Student: How does a binder cover an oily protein surface that has charged residues along its edges? That is the problem at this site on a phage protein from Veillonella, and the binder is a 93-residue minibinder.

Target: MKKIECNYFGQGQYIYFNISRLAQLEQAIGVKAMELITTVPGLTELLHAFSIGLAHEQRQTPNWYANRIDELLEEGVTFDELSTVVLKALIGSGLLGKKAYAMAFPDEAVESDNEEVKN

Starting binder: SEEEAEEILRILKGLFKVHREMPDAGWLFQLLYNMIEEFEDLFEDDEEFKSLLEKLKKAIDEAEESPPTEEQEEEMIEILEKLIEIIAEKISQ

The predicted pose of the binder on its target:
């Protein structure tokens, strides 16, 4: 899985999904993870995704993230920007397969001779 | 294989729908380009496909240097839609 930089909820944080976190997310929102990638995430889906995908940074509820997002929106951060971070992390989990992953993160070499690594 | 191409096309269509609703997502735009480029070998003799792909690459490169205007974003979406239609028709043959 790929760790995606996420500074919205604390400096130097990163968000990611492994299989365990994908399963938690699917249980929390009642839809398959594939549907999260092929539709714009709803508000509930976004909140649970942050709560689960950032659980190693802080153990916080979806409601805690809702309150932080209220503050971010007043500062000029958009739902599109927040949704993009979650979308990156979901694709970074590899749930779309190896080929789609390589297309999403072309600077990352699977057997790496690539000296430039972008997250 | 035909099954792999159909799966990639299905994902491409899904992500395009997301992009239309979040056009400011530059990373998603680049991902869509990379997915379309995967089909380039099917269109070696197709000047329309090549021209549209080059226009799309140029638009992406320009967007990295400065934020695109609303008009530029609409043009980029039109090019994406047309490329996806061309790919879908080719695969259905």
């Amino acid at each position: 899985m790929k760790k995606i930089e996420c500074n919205y909820f604390g400096q130097g944080q990163y968000i990611y999904f492994n299989i365990s976190r994908l399963a938690q997310l699917e249980q929390a929102i009642g839809v398959k993870a594939m549907e999260l990638i092929t539709t714009v995430p709803g508000l509930t889906e976004l909140l649970h995704a942050f709560s689960i995908g950032l659980a190693h940074e802080q153990r916080q509820t979806p409601n805690w993230y809702a309150n932080r997002i209220d503050e971010l929106l007043e500062e000029g951060v958009t739902f599109d920007e927040l949704s993009t971070v979650v979308l990156k992390a979901l694709i970074g989990s590899g749930l779309l397969g190896k080929k789609a992953y390589a297309m999403a993160f072309p600077d990352e070499a699977v057997e790496s001779d690539n000296e430039e690594v972008k997250n | 294989s035909e099954e792999e191409a159909e799966e990639i096309l299905r994902i491409l269509k899904g992500l395009f729908k997301v992009h239309r609703e979040m056009p400011d997502a530059g990373w998603l735009f680049q991902l869509l380009y990379n997915m379309i480029e995967e089909f380039e070998d099917l269109f070696e003799d197709d000047e329309e496909f090549k021209s549209l792909l080059e226009k799309l690459k140029k638009a992406i490169d320009e967007a990295e240097e400065s934020p695109p205007t609303e008009e530029q974003e609409e043009e980029m979406i039109e090019i994406l839609e047309k490329l996806i239609e061309i790919i879908a028709e080719k695969i259905s043959q």

Tutor: It must fit the target's nonpolar side chains, including Leu87, Ile91, Leu96 and Met103, while accommodating Asp80 and Lys99. The structures are computed, and so are the binding outcomes drawn from them; nothing is measured. Each candidate is compared with the template, the best design so far. Edited residues belong to the binder, and the partners they touch belong to the target.

Student: The first candidate has Ile11Val and Phe29Ala. Ile11, in the first helix, packs against Leu96; Phe29, in the second, has no lasting partner. Do these edits favour or disfavour binding?

Tutor: Neither, in the prediction, so the template stays. Val11 still reaches Leu96 and Ala29 stays off the target, so little seems lost.

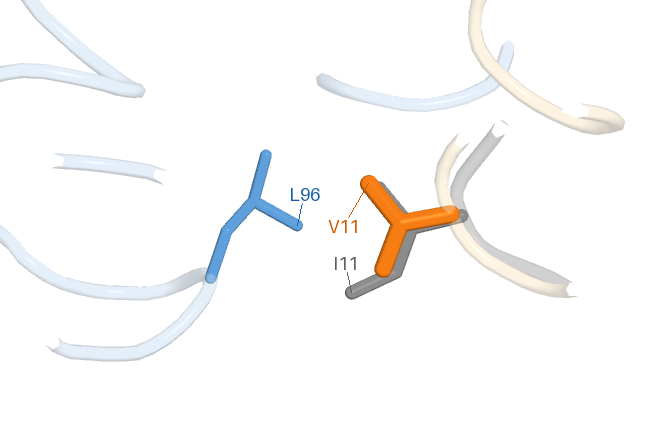
Ile11Val beside target Leu96, with the old side chain gray, the new one orange and the target's residues blue. The close-ups each come from a single predicted structure, whose polar contacts are dashed; a bond that most other predictions lack is treated as absent in the text.

Student: Leu31, in the second helix, rests on Met103 and Ala104. Weaker or stronger with Leu31Ile?

Tutor: Far weaker, as predicted, with no reliable bound arrangement. Isoleucine branches right beside the backbone, which may suit this helical position poorly despite its identical size.

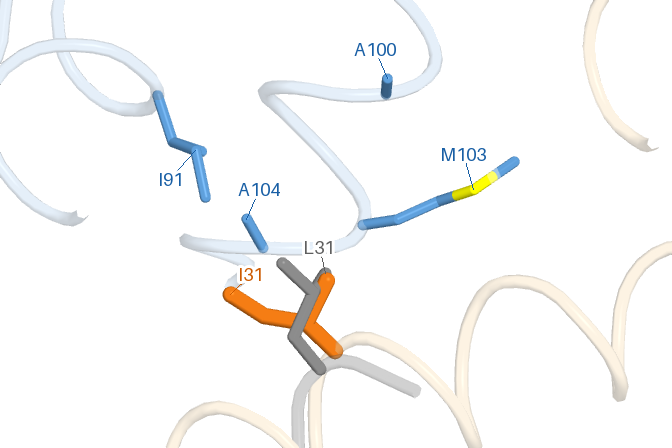
Leu31Ile with target Ile91, Ala100, Met103 and Ala104.

Student: Val18 touches Thr38 and Thr39. Trp27 lies against Leu87, Lys88, Ile91, Ala104 and Phe105, and hydrogen-bonds to Ala104's backbone. Is the binder improved by Val18Met with Trp27Leu?

Tutor: It appears not; predicted binding worsens greatly, and the binder's placement is uncertain. Leucine probably cannot cover what the broad ring does, though Met18 may share the blame.

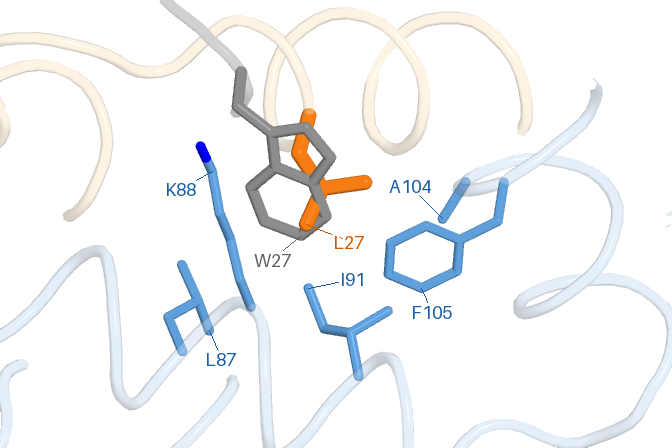
Trp27Leu with target Leu87, Lys88, Ile91, Ala104 and Phe105.

Student: Ile8, in the first helix, leans on Lys99. How would you classify Ile8Met?

Tutor: Affinity-enhancing, by prediction, and it becomes the template. Met8 touches the same lysine, so the contacts leave the gain unexplained. A flexible chain may simply settle more easily there.

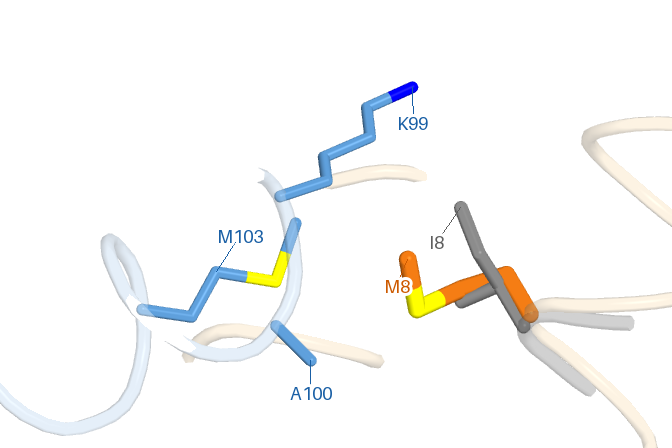
Ile8Met with target Lys99, Ala100 and Met103.

Student: Met22, in the loop between those helices, meets Asp80 and Ser83. Is binding preserved, improved or reduced following Met22Leu?

Tutor: Reduced in the model, so Met22 stays. Leucine keeps both partners, and the contacts offer no clear cause.

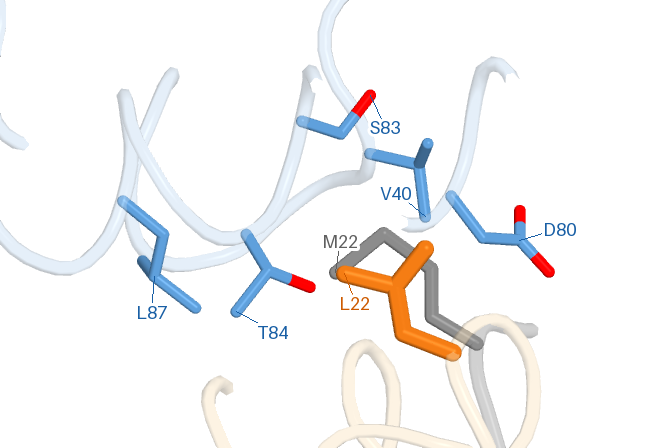
Met22Leu with target Val40, Asp80, Ser83, Thr84 and Leu87.

Student: Leu31 sits on Met103 and Ala104, while Glu38 touches Met103 and Lys99, forming a salt bridge with the latter. Do Leu31Phe and Glu38Asp together favour binding?

Tutor: They are predicted to favour it, and both join the template. Phe31 adds Ile91 and Ala100 to its partners, while Asp38 keeps the salt bridge and touches Met103. Fuller coverage of the oily surface is a plausible reason, but neither edit is isolated.

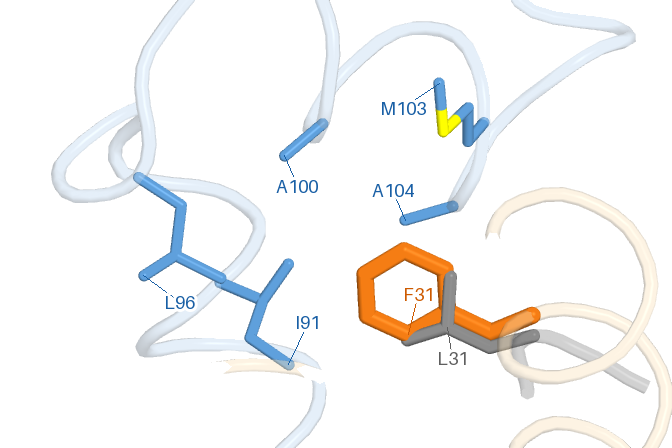
Leu31Phe with target Ile91, Leu96, Ala100, Met103 and Ala104.

Student: Met22 now touches Val40 as well as Asp80 and Ser83, and Trp27 retains its earlier partners. Weaker or stronger with Met22Leu and Trp27Phe?

Tutor: Weaker, the prediction says. Leu22 loses Val40, while Phe27 loses Leu87 and, lacking a ring NH, the hydrogen bond to Ala104. These losses may add up.

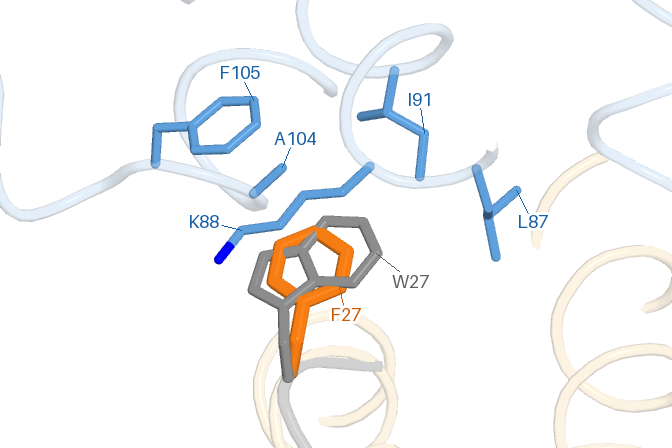
Trp27Phe with target Leu87, Lys88, Ile91, Ala104 and Phe105.

Student: In the first helix, Leu15 only grazes Ile37, Leu87 and Ile91, and Glu21 rests on Val40. Do Leu15Ile and Glu21Lys improve the binder?

Tutor: It appears not; modelled binding worsens. Ile15 packs against Ile37 and Leu87, but Lys21 leaves Val40 and just brushes Asp80. Contacts shift elsewhere too, with binder Trp27 losing target Phe105, so the whole binder may sit differently.

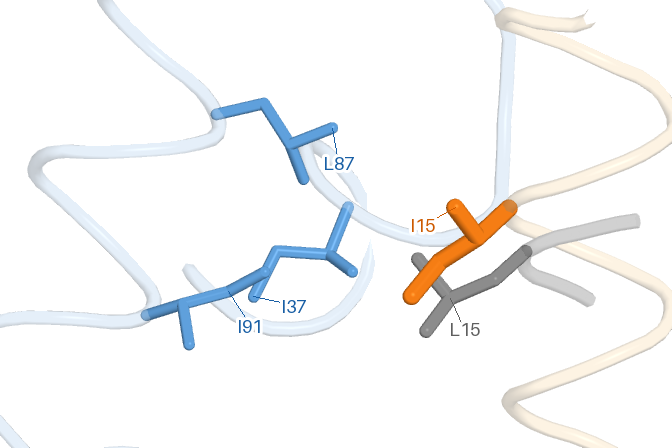
Leu15Ile with target Ile37, Leu87 and Ile91.

Student: Leu15 makes those light contacts, and Phe31 covers Ile91, Ala100, Met103 and Ala104. How do you classify Leu15Asn with Phe31Met?

Tutor: Strongly affinity-reducing in the prediction, with no dependable docking. A polar amide among oily residues could be costly, as could losing the ring.

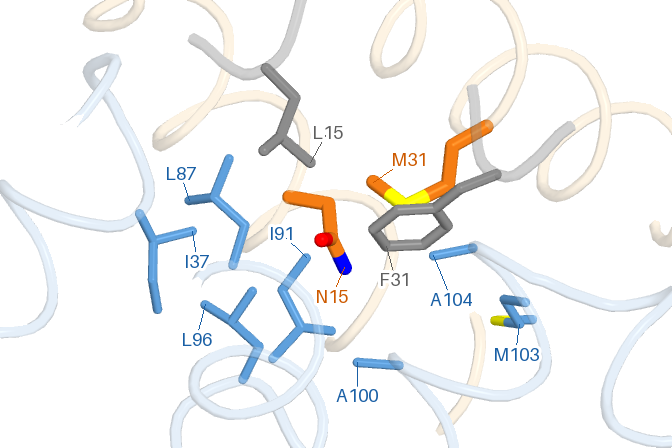
Phe31Met and Leu15Asn with target Ile37, Leu87, Ile91, Leu96, Ala100, Met103 and Ala104.

Student: Ile11 touches Leu96, and Glu21 touches Val40. Is binding preserved, improved or reduced by Ile11Phe and Glu21Val?

Tutor: Greatly reduced, as computed. Phe11 keeps Leu96 and adds Ile37 and Thr38, while Val21 leaves Val40 and scarcely reaches Asp80. Extra contacts need not mean a better fit: the ring may crowd its neighbours, or the loss at Val40 may dominate.

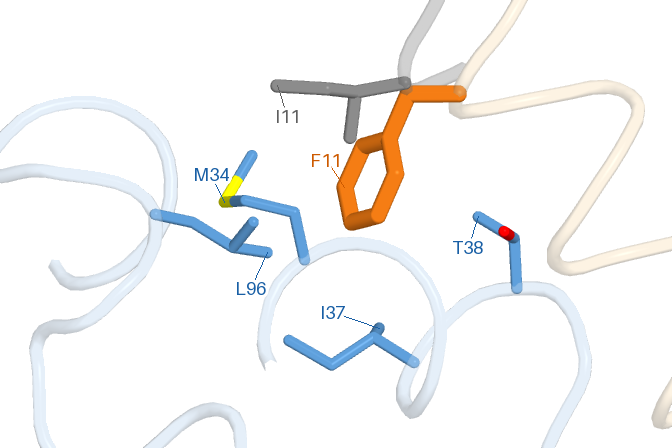
Ile11Phe with target Met34, Ile37, Thr38 and Leu96.

Student: Met22 lies against Val40, Asp80 and Ser83. Does Met22Leu alone favour or disfavour binding on this template?

Tutor: It does neither in the prediction, so Met22 remains. Leu22 keeps all those partners. The same edit hurts on the earlier template, so its effect seems to depend on its surroundings.

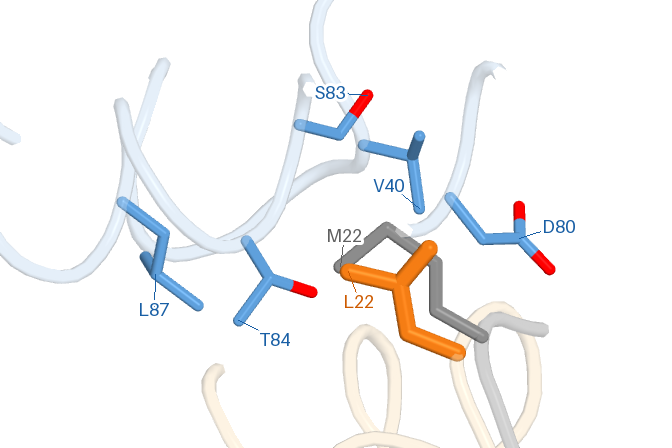
Met22Leu with target Val40, Asp80, Ser83, Thr84 and Leu87.

Student: Leu15 skims Ile37, Leu87 and Ile91. Weaker or stronger with Leu15Tyr?

Tutor: Predicted to be much weaker. Tyr15 hydrogen-bonds to Ile37's backbone and packs against Thr38, Ile91 and Leu96, yet binder Trp27 and Leu28 both lose target Leu87. The larger ring may lever the second helix out of position.

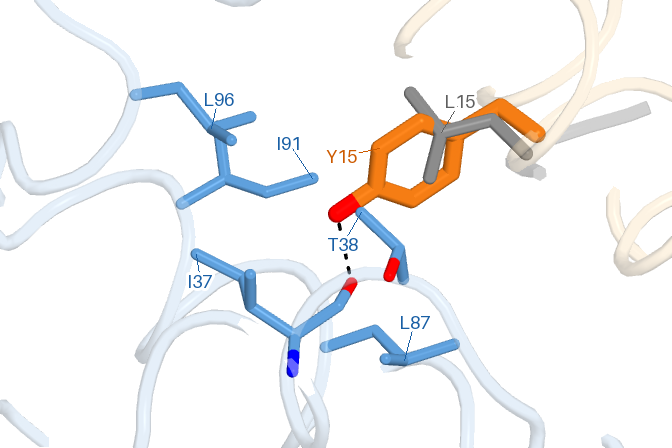
Leu15Tyr with target Ile37, Thr38, Leu87, Ile91 and Leu96.

Student: Ile11 meets Leu96, and Met22 meets Val40, Asp80 and Ser83. Is the binder improved by Ile11Tyr with Met22His?

Tutor: Apparently not; expected binding worsens. Tyr11 adds Met34 and His22 hydrogen-bonds to Asp80, but His22 gives up Val40 and Ser83, and binder Glu21 also loses Val40. An exposed hydrogen bond competes with water and may not repay the lost packing.

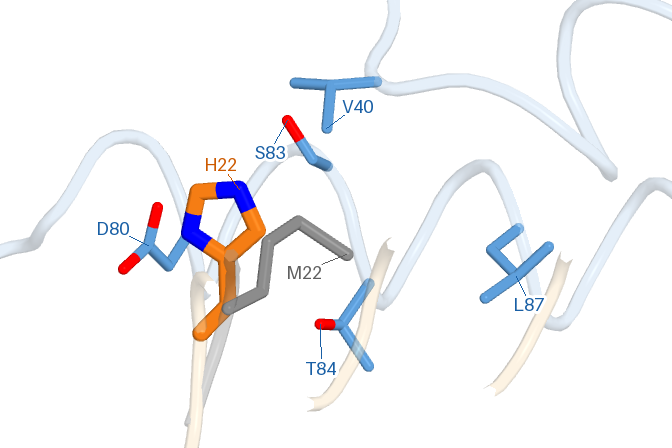
Met22His with target Val40, Asp80, Ser83, Thr84 and Leu87.

Student: Met8 now just brushes Ala100, and Glu21 lies on Val40. How would you classify Met8Val with Glu21Lys?

Tutor: Sharply affinity-reducing, by prediction. Val8 touches Lys99, but Lys21 finds no stable partner. Binder Met22 loses Asp80 and Ser83, and Trp27 loses Phe105. Both Lys21 candidates disturb these two binder residues, which casts suspicion on lysine without isolating it.

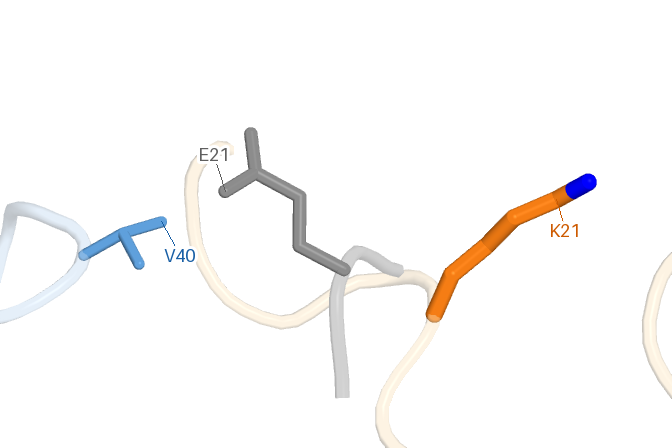
Glu21Lys beside target Val40.

Student: Ile11 contacts Leu96, and Met35, in the second helix, contacts Met103. Is binding preserved, improved or reduced following Ile11Tyr and Met35Phe?

Tutor: Predicted binding is greatly reduced, and no convincing complex forms. Two new rings may be more bulk than the interface can accommodate.

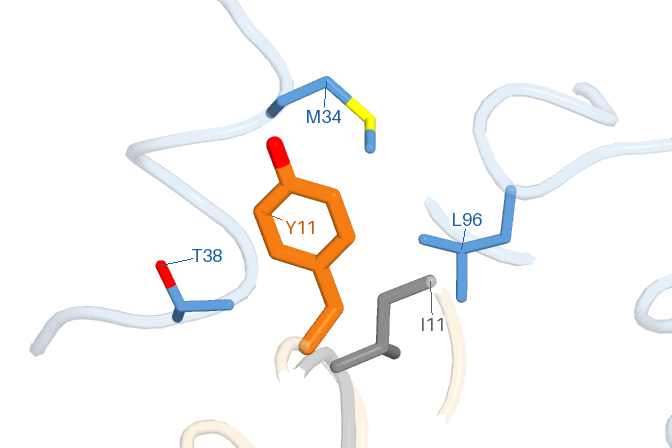
Ile11Tyr with target Met34, Thr38 and Leu96.

Student: Met8 grazes Ala100, while Phe31 spans Ile91, Ala100, Met103 and Ala104. Do Met8Ser and Phe31Ile favour or disfavour binding?

Tutor: They strongly disfavour it in the model, leaving the binder's position unresolved. This echoes Leu31Ile and suggests that isoleucine fits badly there, though the small, polar Ser8 could contribute.

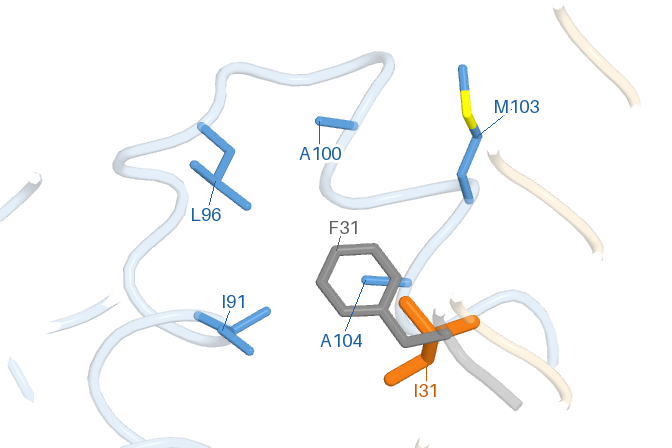
Phe31Ile with target Ile91, Leu96, Ala100, Met103 and Ala104.

Student: Phe31 has those same partners, and Met35 rests on Met103. Weaker or stronger with Phe31Leu and Met35Phe?

Tutor: Weaker, as modelled. Leu31 keeps only Met103 and Ala104. Phe35 touches Ala100 and Met103 but not Ile91, so a ring one turn along the helix does not seem to replace the ring at 31.

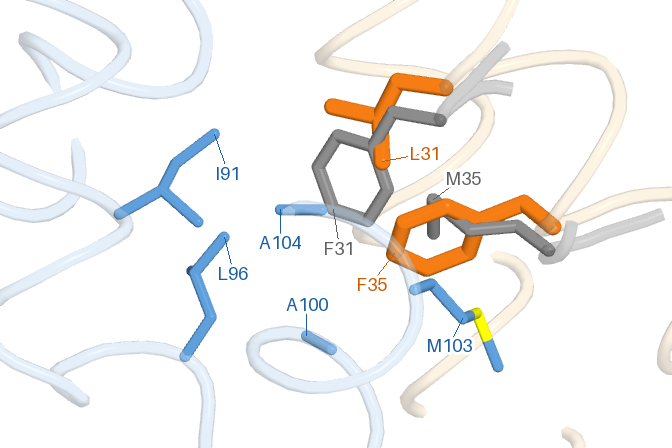
Phe31Leu and Met35Phe with target Ile91, Leu96, Ala100, Met103 and Ala104.

Student: Leu15 lightly meets Ile37, Leu87 and Ile91. Asn34, in the second helix, packs against Met103 and hydrogen-bonds to its backbone. Do Leu15Phe and Asn34Asp improve the binder?

Tutor: It appears not; predicted binding falls steeply, with no trustworthy placement. Phe15 may crowd the interface, as Tyr15 seems to, and charged aspartate cannot donate a hydrogen bond as asparagine can.

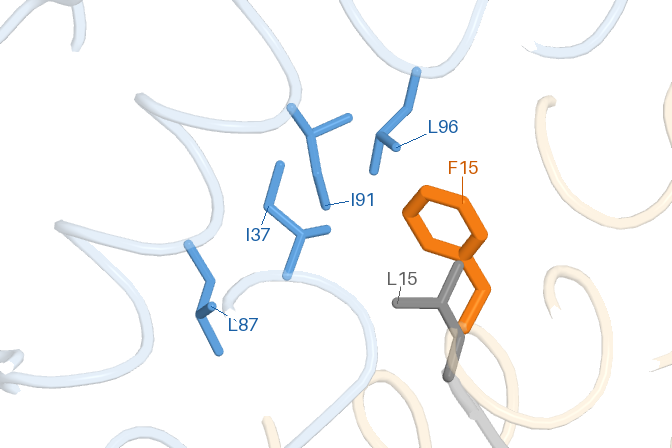
Leu15Phe with target Ile37, Leu87, Ile91 and Leu96.

Student: Glu7, in the first helix, hardly reaches the target's Met34. Trp27 contacts Leu87, Lys88, Ile91, Ala104 and Phe105, with its hydrogen bond to Ala104. How do you classify Glu7Tyr with Trp27Phe?

Tutor: Affinity-enhancing in the prediction, and both edits enter the template. Tyr7 packs against Met34 and hydrogen-bonds to Leu96's backbone, and binder Phe31 gains Leu96. Phe27 again gives up Leu87 and the hydrogen bond. Since Phe27 also appears in a weaker candidate, Tyr7 is the likelier source of the gain, though it is never tested alone.

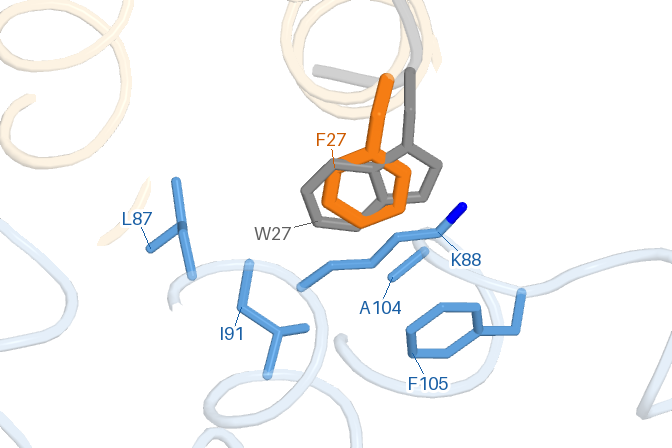
Trp27Phe with target Leu87, Lys88, Ile91, Ala104 and Phe105.

Student: Which design is best overall?

Tutor: That one, carrying Glu7Tyr, Ile8Met, Trp27Phe, Leu31Phe and Glu38Asp. It is predicted to bind far better than the start, with a confidently modelled interface.

Final binder: SEEEAEYMLRILKGLFKVHREMPDAGFLFQFLYNMIEDFEDLFEDDEEFKSLLEKLKKAIDEAEESPPTEEQEEEMIEILEKLIEIIAEKISQ

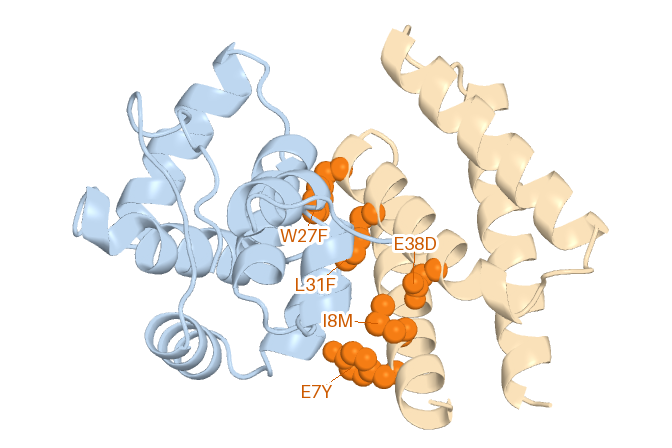
The whole final complex, with the target pale blue, the binder pale orange and side chains that differ from the start as orange spheres.

Student: So what does this target want from a binder?

Tutor: The predictions favour aromatic rings at binder positions 27 and 31, covering the target's Ile91, Ala104 and their neighbours, with Leu28 on Leu87. Around the target's Met103, they favour flexible methionines at 8 and 35 and a hydrogen-bond donor at 34. The target's Lys99 pairs with the binder's acidic Glu4 and Asp38, and a tyrosine at 7 offers both packing and a backbone hydrogen bond.

Elsewhere they favour modest aliphatic side chains at binder positions 11, 15 and 18, with Glu21 on the target's Val40 and Met22 by Asp80 and Ser83. They argue against isoleucine at 31, rings at 11 or 15, and replacing Glu21, though much of that evidence comes from paired edits. A new contact appears most useful when it leaves the central packing in place.